# The I44 face of the DSK2b ubiquitin-like domain and an antibody Fv

## The covered surface

The binder covered one continuous face of the ubiquitin-like domain of DSK2b from *Arabidopsis thaliana*: a strand surface rich in aliphatic side chains, the basic loop beside it, and a short helix at its edge. DSK2 proteins are known as shuttle factors that carry ubiquitinated cargo to the proteasome. All structures and binding effects described here were computed estimates, and experiments would be needed to confirm them.

Target, DSK2b ubiquitin-like domain: VAVNIRCSNGTKFSVKTSLDSTVESFKELVAQSSDVPANQQRLIYKGRILKDDQTLLSYGLQADHTIHMVRGSAPS

Starting binder, an antibody Fv with VH and VL chains: VH: QVQLVQSGAEVKKPGSSVKVSCRASGGSLSDNLLSWVRQAPGQGLEWMGGIVPAIGYAHYAQKFQGRVTITADASTSTAYMELSSLRSEDTAVYYCARQRDFKPGGYGYISYGFAYWGQGTLVTVSS VL: AIRMTQSPSSVSASVGDRVTITCRASQSISSYLAWYQQKPGKAPKLLIYSASSLQSGVPSRFSGSGSGTDFTLTISSLQPEDFATYYCQQDDDLPYTFGPGTKVDIK

A model of the two together, with the target as the first chain:
Amino acid sequence: VAVNIRCSNGTKFSVKTSLDSTVESFKELVAQSSDVPANQQRLIYKGRILKDDQTLLSYGLQADHTIHMVRGSAPS
Amino acid sequence: QVQLVQSGAEVKKPGSSVKVSCRASGGSLSDNLLSWVRQAPGQGLEWMGGIVPAIGYAHYAQKFQGRVTITADASTSTAYMELSSLRSEDTAVYYCARQRDFKPGGYGYISYGFAYWGQGTLVTVSS
Amino acid sequence: AIRMTQSPSSVSASVGDRVTITCRASQSISSYLAWYQQKPGKAPKLLIYSASSLQSGVPSRFSGSGSGTDFTLTISSLQPEDFATYYCQQDDDLPYTFGPGTKVDIK
């Protein structure tokens, strides 16, 4: 399914993914379409931070919905 | 149980600013969106904006863009809403509200409704 | 922004009556719809989330239904404590928006 990403800098793009993918795997897909590496991505859906070890489906994500992205610090 | 406790009522002159606080007691500010909702006398509810406190992400309704700033301080478990360039039509009760506690693993139509509300803060703008 | 409407704007009813309030969204919001009760001088209280799920502690005489654009709140047998204003709210997309409210008054 297609999922929309809205970045804090105003950039928008779409990512095709499976909803049973983990947030961690999804961040790698998002990194292919953005200048934000997966380990610096902070993803927000309906006001909740998406945690790496959960699936997109576990947050109730649906096709064509928007995930907001904020760039965070890379883990050291 | 989480309780949201807001700062007290304020009387303001047009052109000034107001900053209302909302403290989470019995817990911390969560990863969940904390929102500000206002209600003018005799009127309905109006969502102004919200913040995800853990990362400082804020989103504002277009009507308030440029006049409202929403912030959070995790060390005091307190969120703030500041509204500038006040006018008489900004007279309202201002509420903070937080989404239901969320447990991942549900099915596709998970709603996040506001389960926790502060007591409200009356802001009166008059000359 | 997603516009929400409610009907009726007010209703006069007696204790024991069945009361139905409708809410309509300007575009599909799937089931991302909440209902709130508000009494004068008090903060709103969440009744229904996910269009049809009853919030903990809310009496079973309250029920919600609908999906897409059309939603209904039903009070199966109105009680004295149910005279209040009821708001729907979409939480499908930011900015979140509320309906204008429906006042339920004693007849």

Residues were numbered sequentially along each chain. In the starting model, VH supplied most of the interface. Its I55 and Y57 lay against target I44, its D31 formed a salt bridge with target K51, and its third loop (CDR-H3) ran along target K46, R48, S58 and Y59. VL approached target K46 from the other side. Each mutant below was built on the running best and compared with it.

## The K46 side and the S58 edge

The first mutant carried D92T in CDR-L3 of VL. D92 held target K46 twice, through a backbone hydrogen bond and through a salt bridge from its acidic side chain. With D92T applied, binding to the target was presumably maintained, and the starting design remained the running best. T92 kept the backbone hydrogen bond but not the salt bridge, while the side chain of VL Y96 gained a hydrogen bond to the backbone of K46. The new bond may have offset the lost charge pairing.

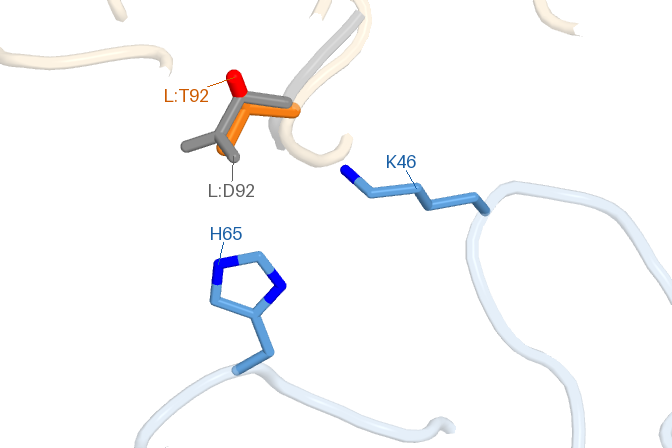
Close-up of VL D92T near target K46 and H65, with the old side chain in gray, the new one in orange and the target's residues in blue. Only one of the repeated predictions is pictured each time, with dashes for its possible hydrogen bonds; some don't hold up in repeat predictions, and the text doesn't count them.

The next mutant combined two mutations in CDR-H3 of VH, G105A and Y109L. G105 shared a backbone-to-backbone hydrogen bond with target S58, whereas Y109 made only marginal contact with target Q62. Binding-wise, the G105A/Y109L variant was predicted to be unchanged, and the starting design again stayed in place. A105 had no lasting contact with the target, but L109 now lay against Q62. A small loss and a small gain may have cancelled out, though the pair could not be separated.

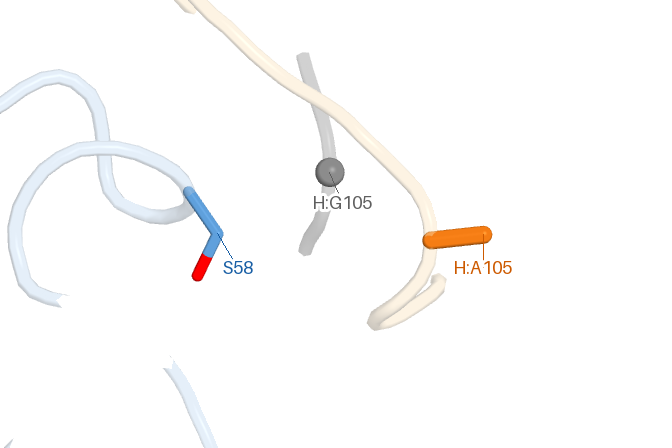
Close-up of VH G105A near target S58.

## The strand patch and K51

The following mutant joined VH Y57D, in CDR-H2, to VL Y96L, in CDR-L3. Y57 rested against target I44 and V70, and Y96 was only loosely in contact with target K46 and G47. With Y57D and Y96L, the binder was predicted to bind the target less avidly, and the mutant was set aside. Neither new residue could be placed reliably. An acidic group facing two aliphatic residues is a plausible cause, but the contribution of Y96L was unresolved.

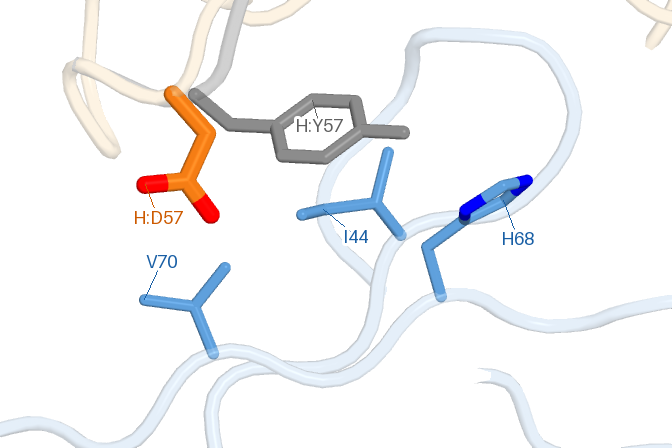
Close-up of VH Y57D, laid onto the earlier design's pose, near target I44, H68 and V70.

VH D31L, in CDR-H1, was then tested together with VL D91Y, in CDR-L3. D31 touched target I49 and formed the salt bridge with target K51, and D91 gave a backbone hydrogen bond to target K46. In the D31L/D91Y variant, the binder's hold on the target was predicted to be weaker, so the starting design was kept. The model gave no dependable placement for either new side chain. Leucine cannot pair with the charge of K51, which may explain part of the loss, but the two mutations were not isolated from each other.

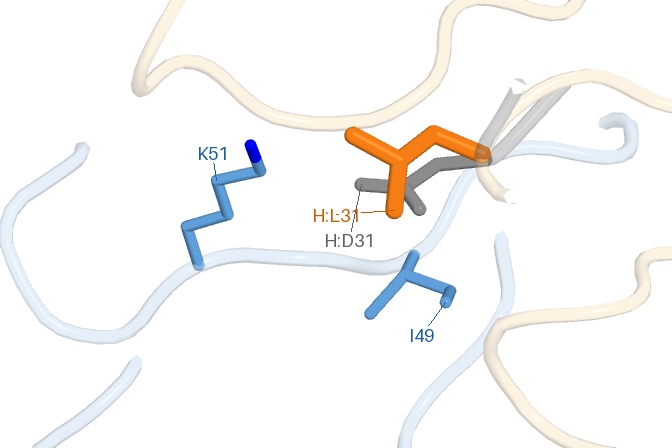
Close-up of VH D31L, laid onto the earlier design's pose, near target I49 and K51.

## Position 96 of VL and position 55 of VH

The next mutant changed VL Y96 alone, to tryptophan. Y96 had only a loose contact with target K46 and G47. With Y96W applied, binding to the target was presumably enhanced, and this mutant became the running best. W96 settled against K46, and VH I55 gained contact with target V70. Other contacts disappeared: the hydrogen bonds from VH N32 and from the backbone of VH R100 to target R48, and the contact of VL Y32 with target H65. The larger aromatic surface against K46 probably outweighed them.

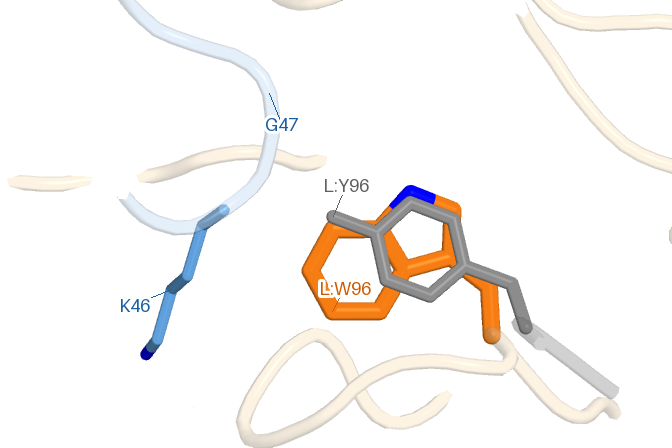
Close-up of VL Y96W near target K46 and G47.

On this new background, VH I55 was replaced by glutamine. I55 sat among target R42, I44, I49 and V70. Binding-wise, the I55Q variant was predicted to be severely impaired, and I55 was retained. Q55 had no reliable modelled position. A polar amide was probably a poor substitute for an aliphatic side chain in a largely hydrophobic setting.

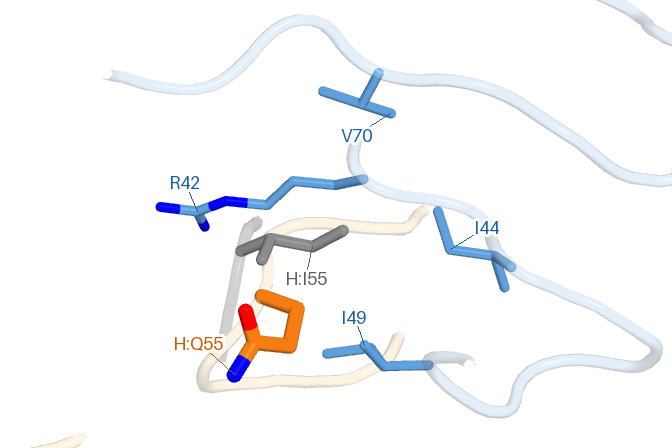
Close-up of VH I55Q, laid onto the earlier design's pose, near target R42, I44, I49 and V70.

## The K46–R48 loop, K51 and the neighbouring strands

VH Q99, in CDR-H3, was mutated to leucine. The side chain of Q99 formed a hydrogen bond to the backbone of target K46. With Q99L, the binder was predicted to bind the target less avidly, and the Y96W design remained the running best. L99 lay against target R48, and the backbones of VH R100 and S111 both gained hydrogen bonds to R48. These additions apparently did not compensate for the bond to K46, which a leucine side chain cannot make.

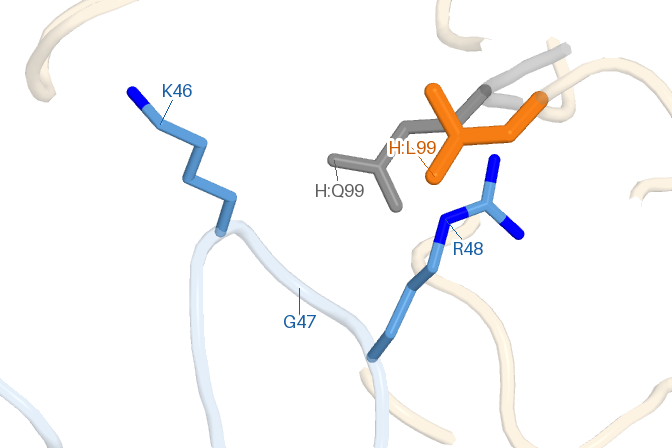
Close-up of VH Q99L near target K46, G47 and R48.

VH D31 was next changed on its own, to methionine. D31 still belonged to the contact with target I49 and the salt bridge with target K51. In the D31M variant, the binder's hold on the target was predicted to be far weaker, and D31 stayed. M31 could not be positioned with confidence. Losing the negative charge opposite K51 is the simplest explanation, and here no second mutation clouded it.

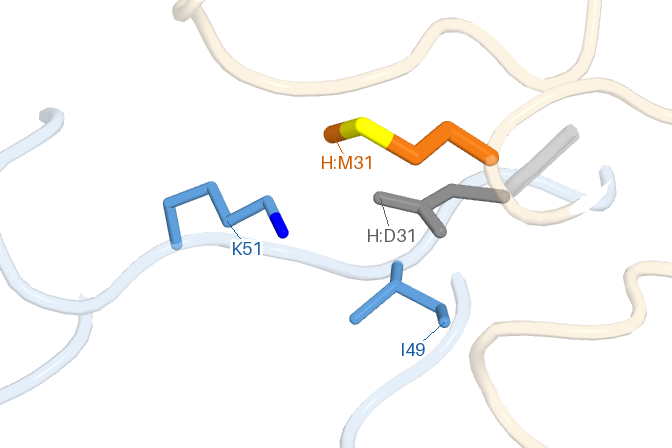
Close-up of VH D31M, laid onto the earlier design's pose, near target I49 and K51.

VH Y57 was then replaced by lysine. In the running best, Y57 covered target I44, H68 and V70 and also formed a hydrogen bond with H68. With Y57K applied, binding to the target was presumably much reduced, and the mutation was not carried forward. K57 had no trustworthy placement. Lysine brings a positive charge and no aromatic ring, a likely mismatch for the aliphatic pair I44 and V70.

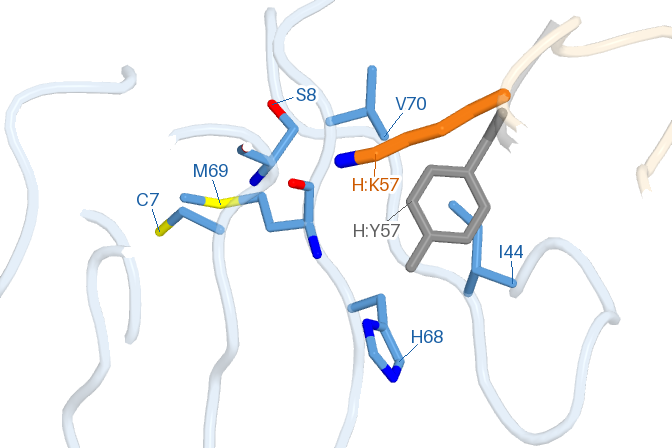
Close-up of VH Y57K, laid onto the earlier design's pose, near target C7, S8, I44, H68, M69 and V70.

In CDR-H3, VH F102 was mutated to leucine. F102 contacted target R48 and Y59 through its side chain and gave a backbone hydrogen bond to R48. Binding-wise, the F102L variant was predicted to be impaired, and F102 was kept. L102 still met R48 but no longer Y59, its backbone hydrogen bond was gone, and VH P104 lost target S58. Hydrogen bonds from VH N32 and the backbone of VH R100 to R48 appeared, as did contact between VL Y32 and target H65. The smaller, non-aromatic side chain probably covered too little of this edge.

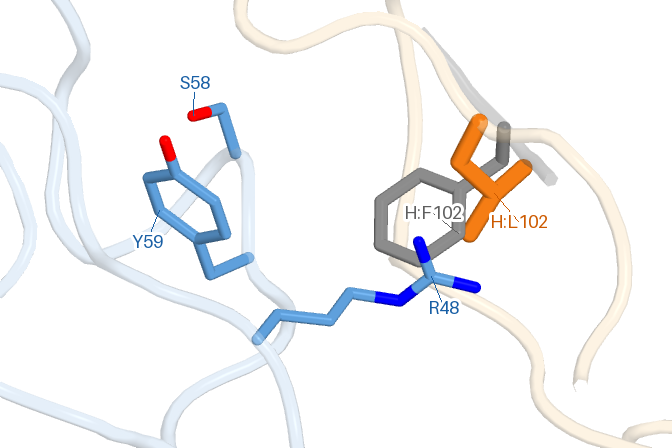
Close-up of VH F102L near target R48, S58 and Y59.

## CDR-H2 on the strands and CDR-L1 beside the helix

VH I55 was mutated again, this time to glutamate, removing the same aliphatic contacts with target R42, I44, I49 and V70. With I55E, the binder was predicted to bind the target far less avidly, and the running best was unchanged. E55 had no dependable position. Although R42 is basic, an acidic side chain was probably costly beside the three aliphatic residues.

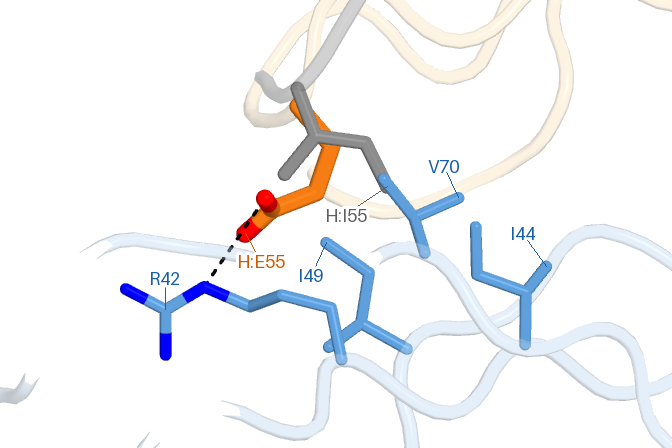
Close-up of VH I55E near target R42, I44, I49 and V70.

In CDR-L1, VL Y32 was replaced by histidine. The side chain of Y32 formed a hydrogen bond to the backbone of target G60. In the Y32H variant, the binder's hold on the target was predicted to be weaker, and Y32 was retained. H32 formed a hydrogen bond with target K46 instead. VH N32 and the backbone of VH R100 gained hydrogen bonds to target R48, and VH I110 reached target S58. Despite these gains, the smaller and more polar ring may have suited the site less well.

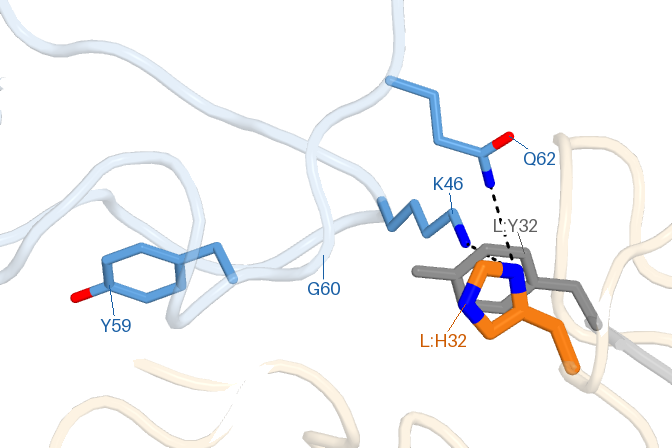
Close-up of VL Y32H near target K46, Y59, G60 and Q62.

VH Y57 was next cut back to alanine, taking away the ring that touched target I44, H68 and V70 and bonded to H68. With Y57A applied, binding to the target was presumably much reduced, and Y57 was kept. A57 was not confidently placed. Alanine is probably too small to cover this patch.

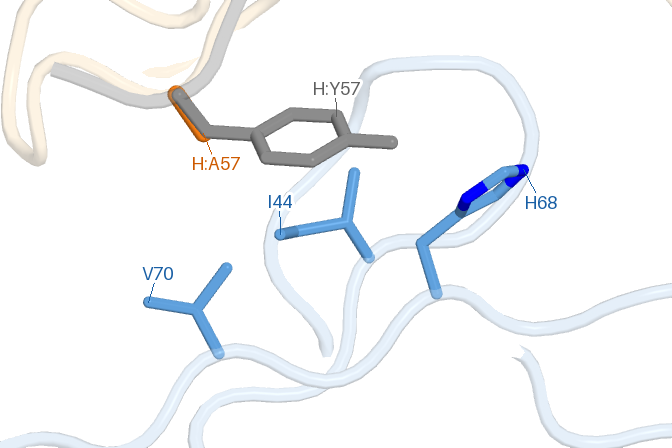
Close-up of VH Y57A, laid onto the earlier design's pose, near target I44, H68 and V70.

The same tyrosine, with the same contacts, was then exchanged for valine. Binding-wise, the Y57V variant was predicted to be severely impaired, and it too was set aside. V57 also lacked a reliable placement. Valine is hydrophobic but small and non-aromatic, which suggests that hydrophobic character alone was not enough here.

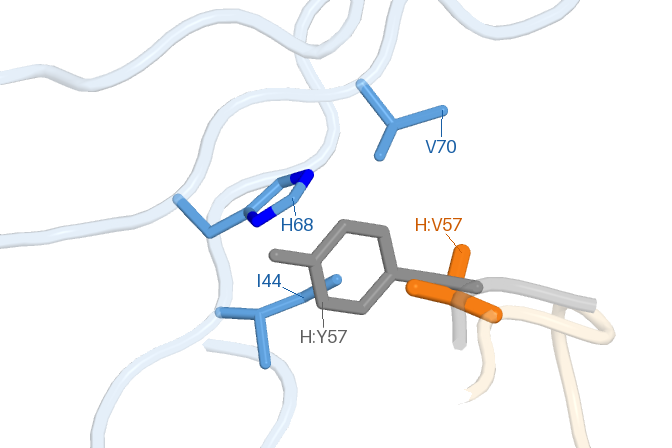
Close-up of VH Y57V near target I44, H68 and V70.

Two CDR-H2 mutations were next combined in VH, I55V and Y57F. I55 touched target R42, I44, I49 and V70, while Y57 covered I44, H68 and V70 and held its hydrogen bond with H68. With I55V and Y57F, the binder was predicted to bind the target more avidly, and the double mutant became the running best. V55 kept all its neighbours except V70, and F57 kept all three of its own without the hydrogen bond. Both positions stayed hydrophobic and 57 stayed aromatic, but the contacts did not explain the gain, nor could it be assigned to either mutation.

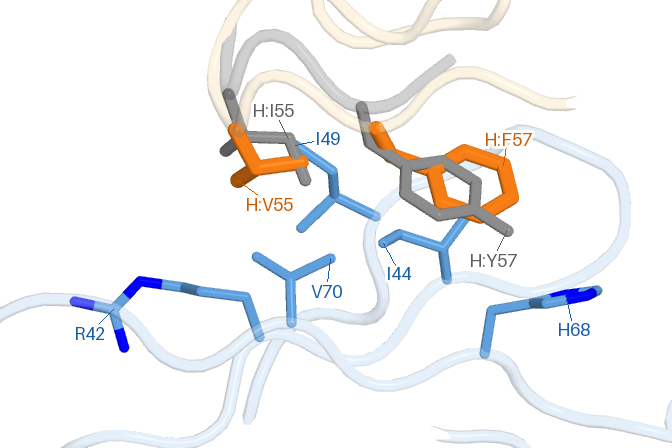
Close-up of VH I55V and Y57F near target R42, I44, I49, H68 and V70.

VL Y32 was revisited with phenylalanine. Y32 touched target Q62 and made its side-chain hydrogen bond to the backbone of G60. In the Y32F variant, the binder's hold on the target was predicted to be stronger, and this mutant replaced the running best. F32 gave up the hydrogen bond but lay against target K46, Q62 and H65. The broader contact of a less polar ring probably mattered more than the lost bond.

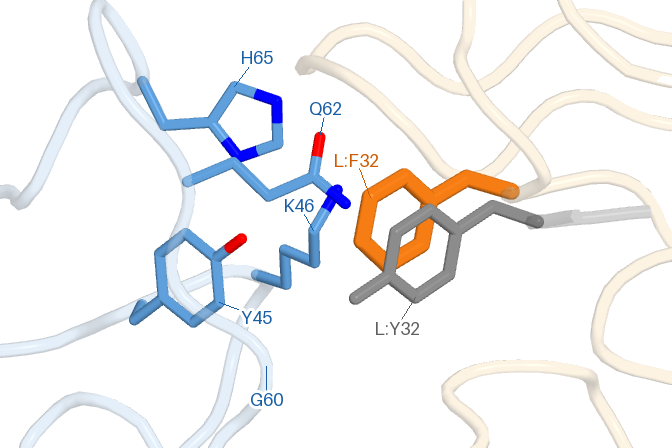
Close-up of VL Y32F near target Y45, K46, G60, Q62 and H65.

## The outer part of CDR-H3 and the CDR-L3 loop

VH Y107, in CDR-H3, was mutated to proline. Y107 had no lasting contact with the target. With Y107P applied, binding to the target was presumably reduced, and Y107 was kept. P107 made no lasting contact either, but its surroundings changed: the backbones of VH R100 and S111 gained hydrogen bonds to target R48, while VH F102 lost its own and VH P104 left target S58. The effect was therefore probably indirect, through the rest of the loop.

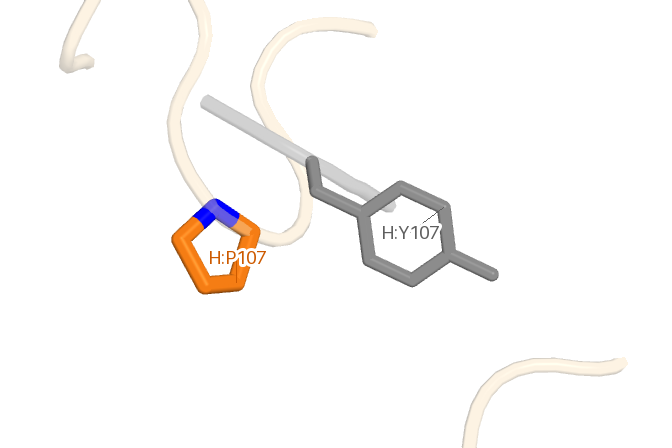
Close-up of VH Y107P, with the old binder laid onto the new pose and no target residue close enough to be drawn.

The next mutant paired two CDR-L3 mutations in VL, D91G and L94P. D91 gave its backbone hydrogen bond to target K46, and L94 was at most in marginal contact with target H68. Binding-wise, the D91G/L94P variant was predicted to be severely impaired, and the Y32F design was retained. G91 preserved the backbone bond, and P94 had no lasting contact. Across the interface, the backbone of VH R100 gained a hydrogen bond to target R48 and VH F102 reached target Q54 and S58, but F102 lost its backbone bond to R48 and VH P104 lost S58 and Y59. The local contacts did not account for so large a drop, and neither mutation could be singled out.

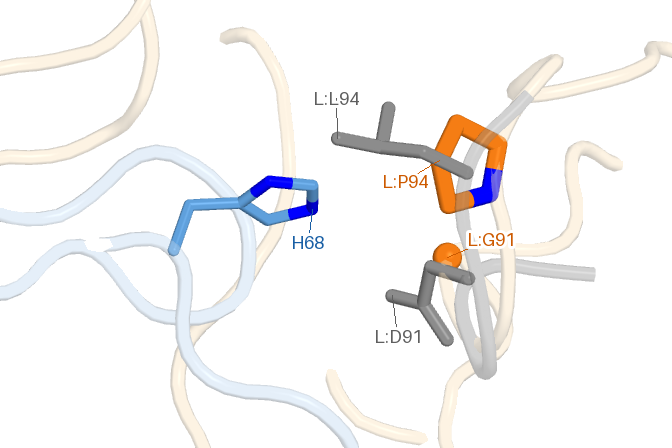
Close-up of VL D91G and L94P near target H68.

## The best design

The best design overall was the Y32F mutant, which differed from the start by VH I55V and Y57F and VL Y32F and Y96W. It was predicted to bind far more strongly than the starting design, with an interface modelled at moderate confidence.

Best design, VH and VL: VH: QVQLVQSGAEVKKPGSSVKVSCRASGGSLSDNLLSWVRQAPGQGLEWMGGIVPAVGFAHYAQKFQGRVTITADASTSTAYMELSSLRSEDTAVYYCARQRDFKPGGYGYISYGFAYWGQGTLVTVSS VL: AIRMTQSPSSVSASVGDRVTITCRASQSISSFLAWYQQKPGKAPKLLIYSASSLQSGVPSRFSGSGSGTDFTLTISSLQPEDFATYYCQQDDDLPWTFGPGTKVDIK

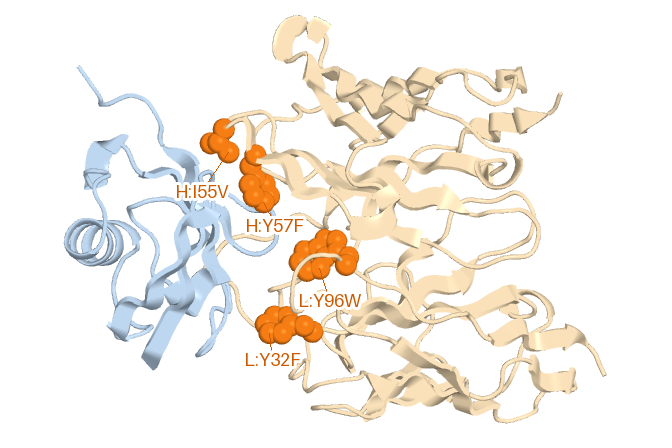
The whole final complex, with the target in pale blue, the binder in pale orange and the side chains that differ from the start as orange spheres.

## What this surface favored in a binder

The predictions favored a hydrophobic core from CDR-H2 on the target's strand patch. VH position 57 needed an aromatic ring over I44, H68 and V70: tyrosine served and phenylalanine was accepted in an improved pair, whereas lysine, alanine and valine were each predicted to be very costly, and aspartate appeared in a weakened pair. VH position 55 favored a branched aliphatic side chain, isoleucine or valine, and not glutamine or glutamate. Whether valine itself improved on isoleucine remained open.

Around that core, specific polar contacts mattered. An aspartate at VH 31 was favored opposite K51, and a glutamine at VH 99 for its side-chain hydrogen bond to the K46 backbone. VH 102 favored phenylalanine over leucine beside R48 and Y59.

On the VL side, the predictions favored aromatic side chains near K46: tryptophan at position 96, and at position 32 phenylalanine over tyrosine, with histidine worse than tyrosine. VL D92 tolerated threonine in the starting background, so its charge seemed dispensable there.

The features to avoid were charged or polar groups against I44 and V70, small residues at VH 57, loss of the acid facing K51, and proline at VH 107. Changing VL 91 and 94 together also looked unwise, although which of the two was responsible remained unknown.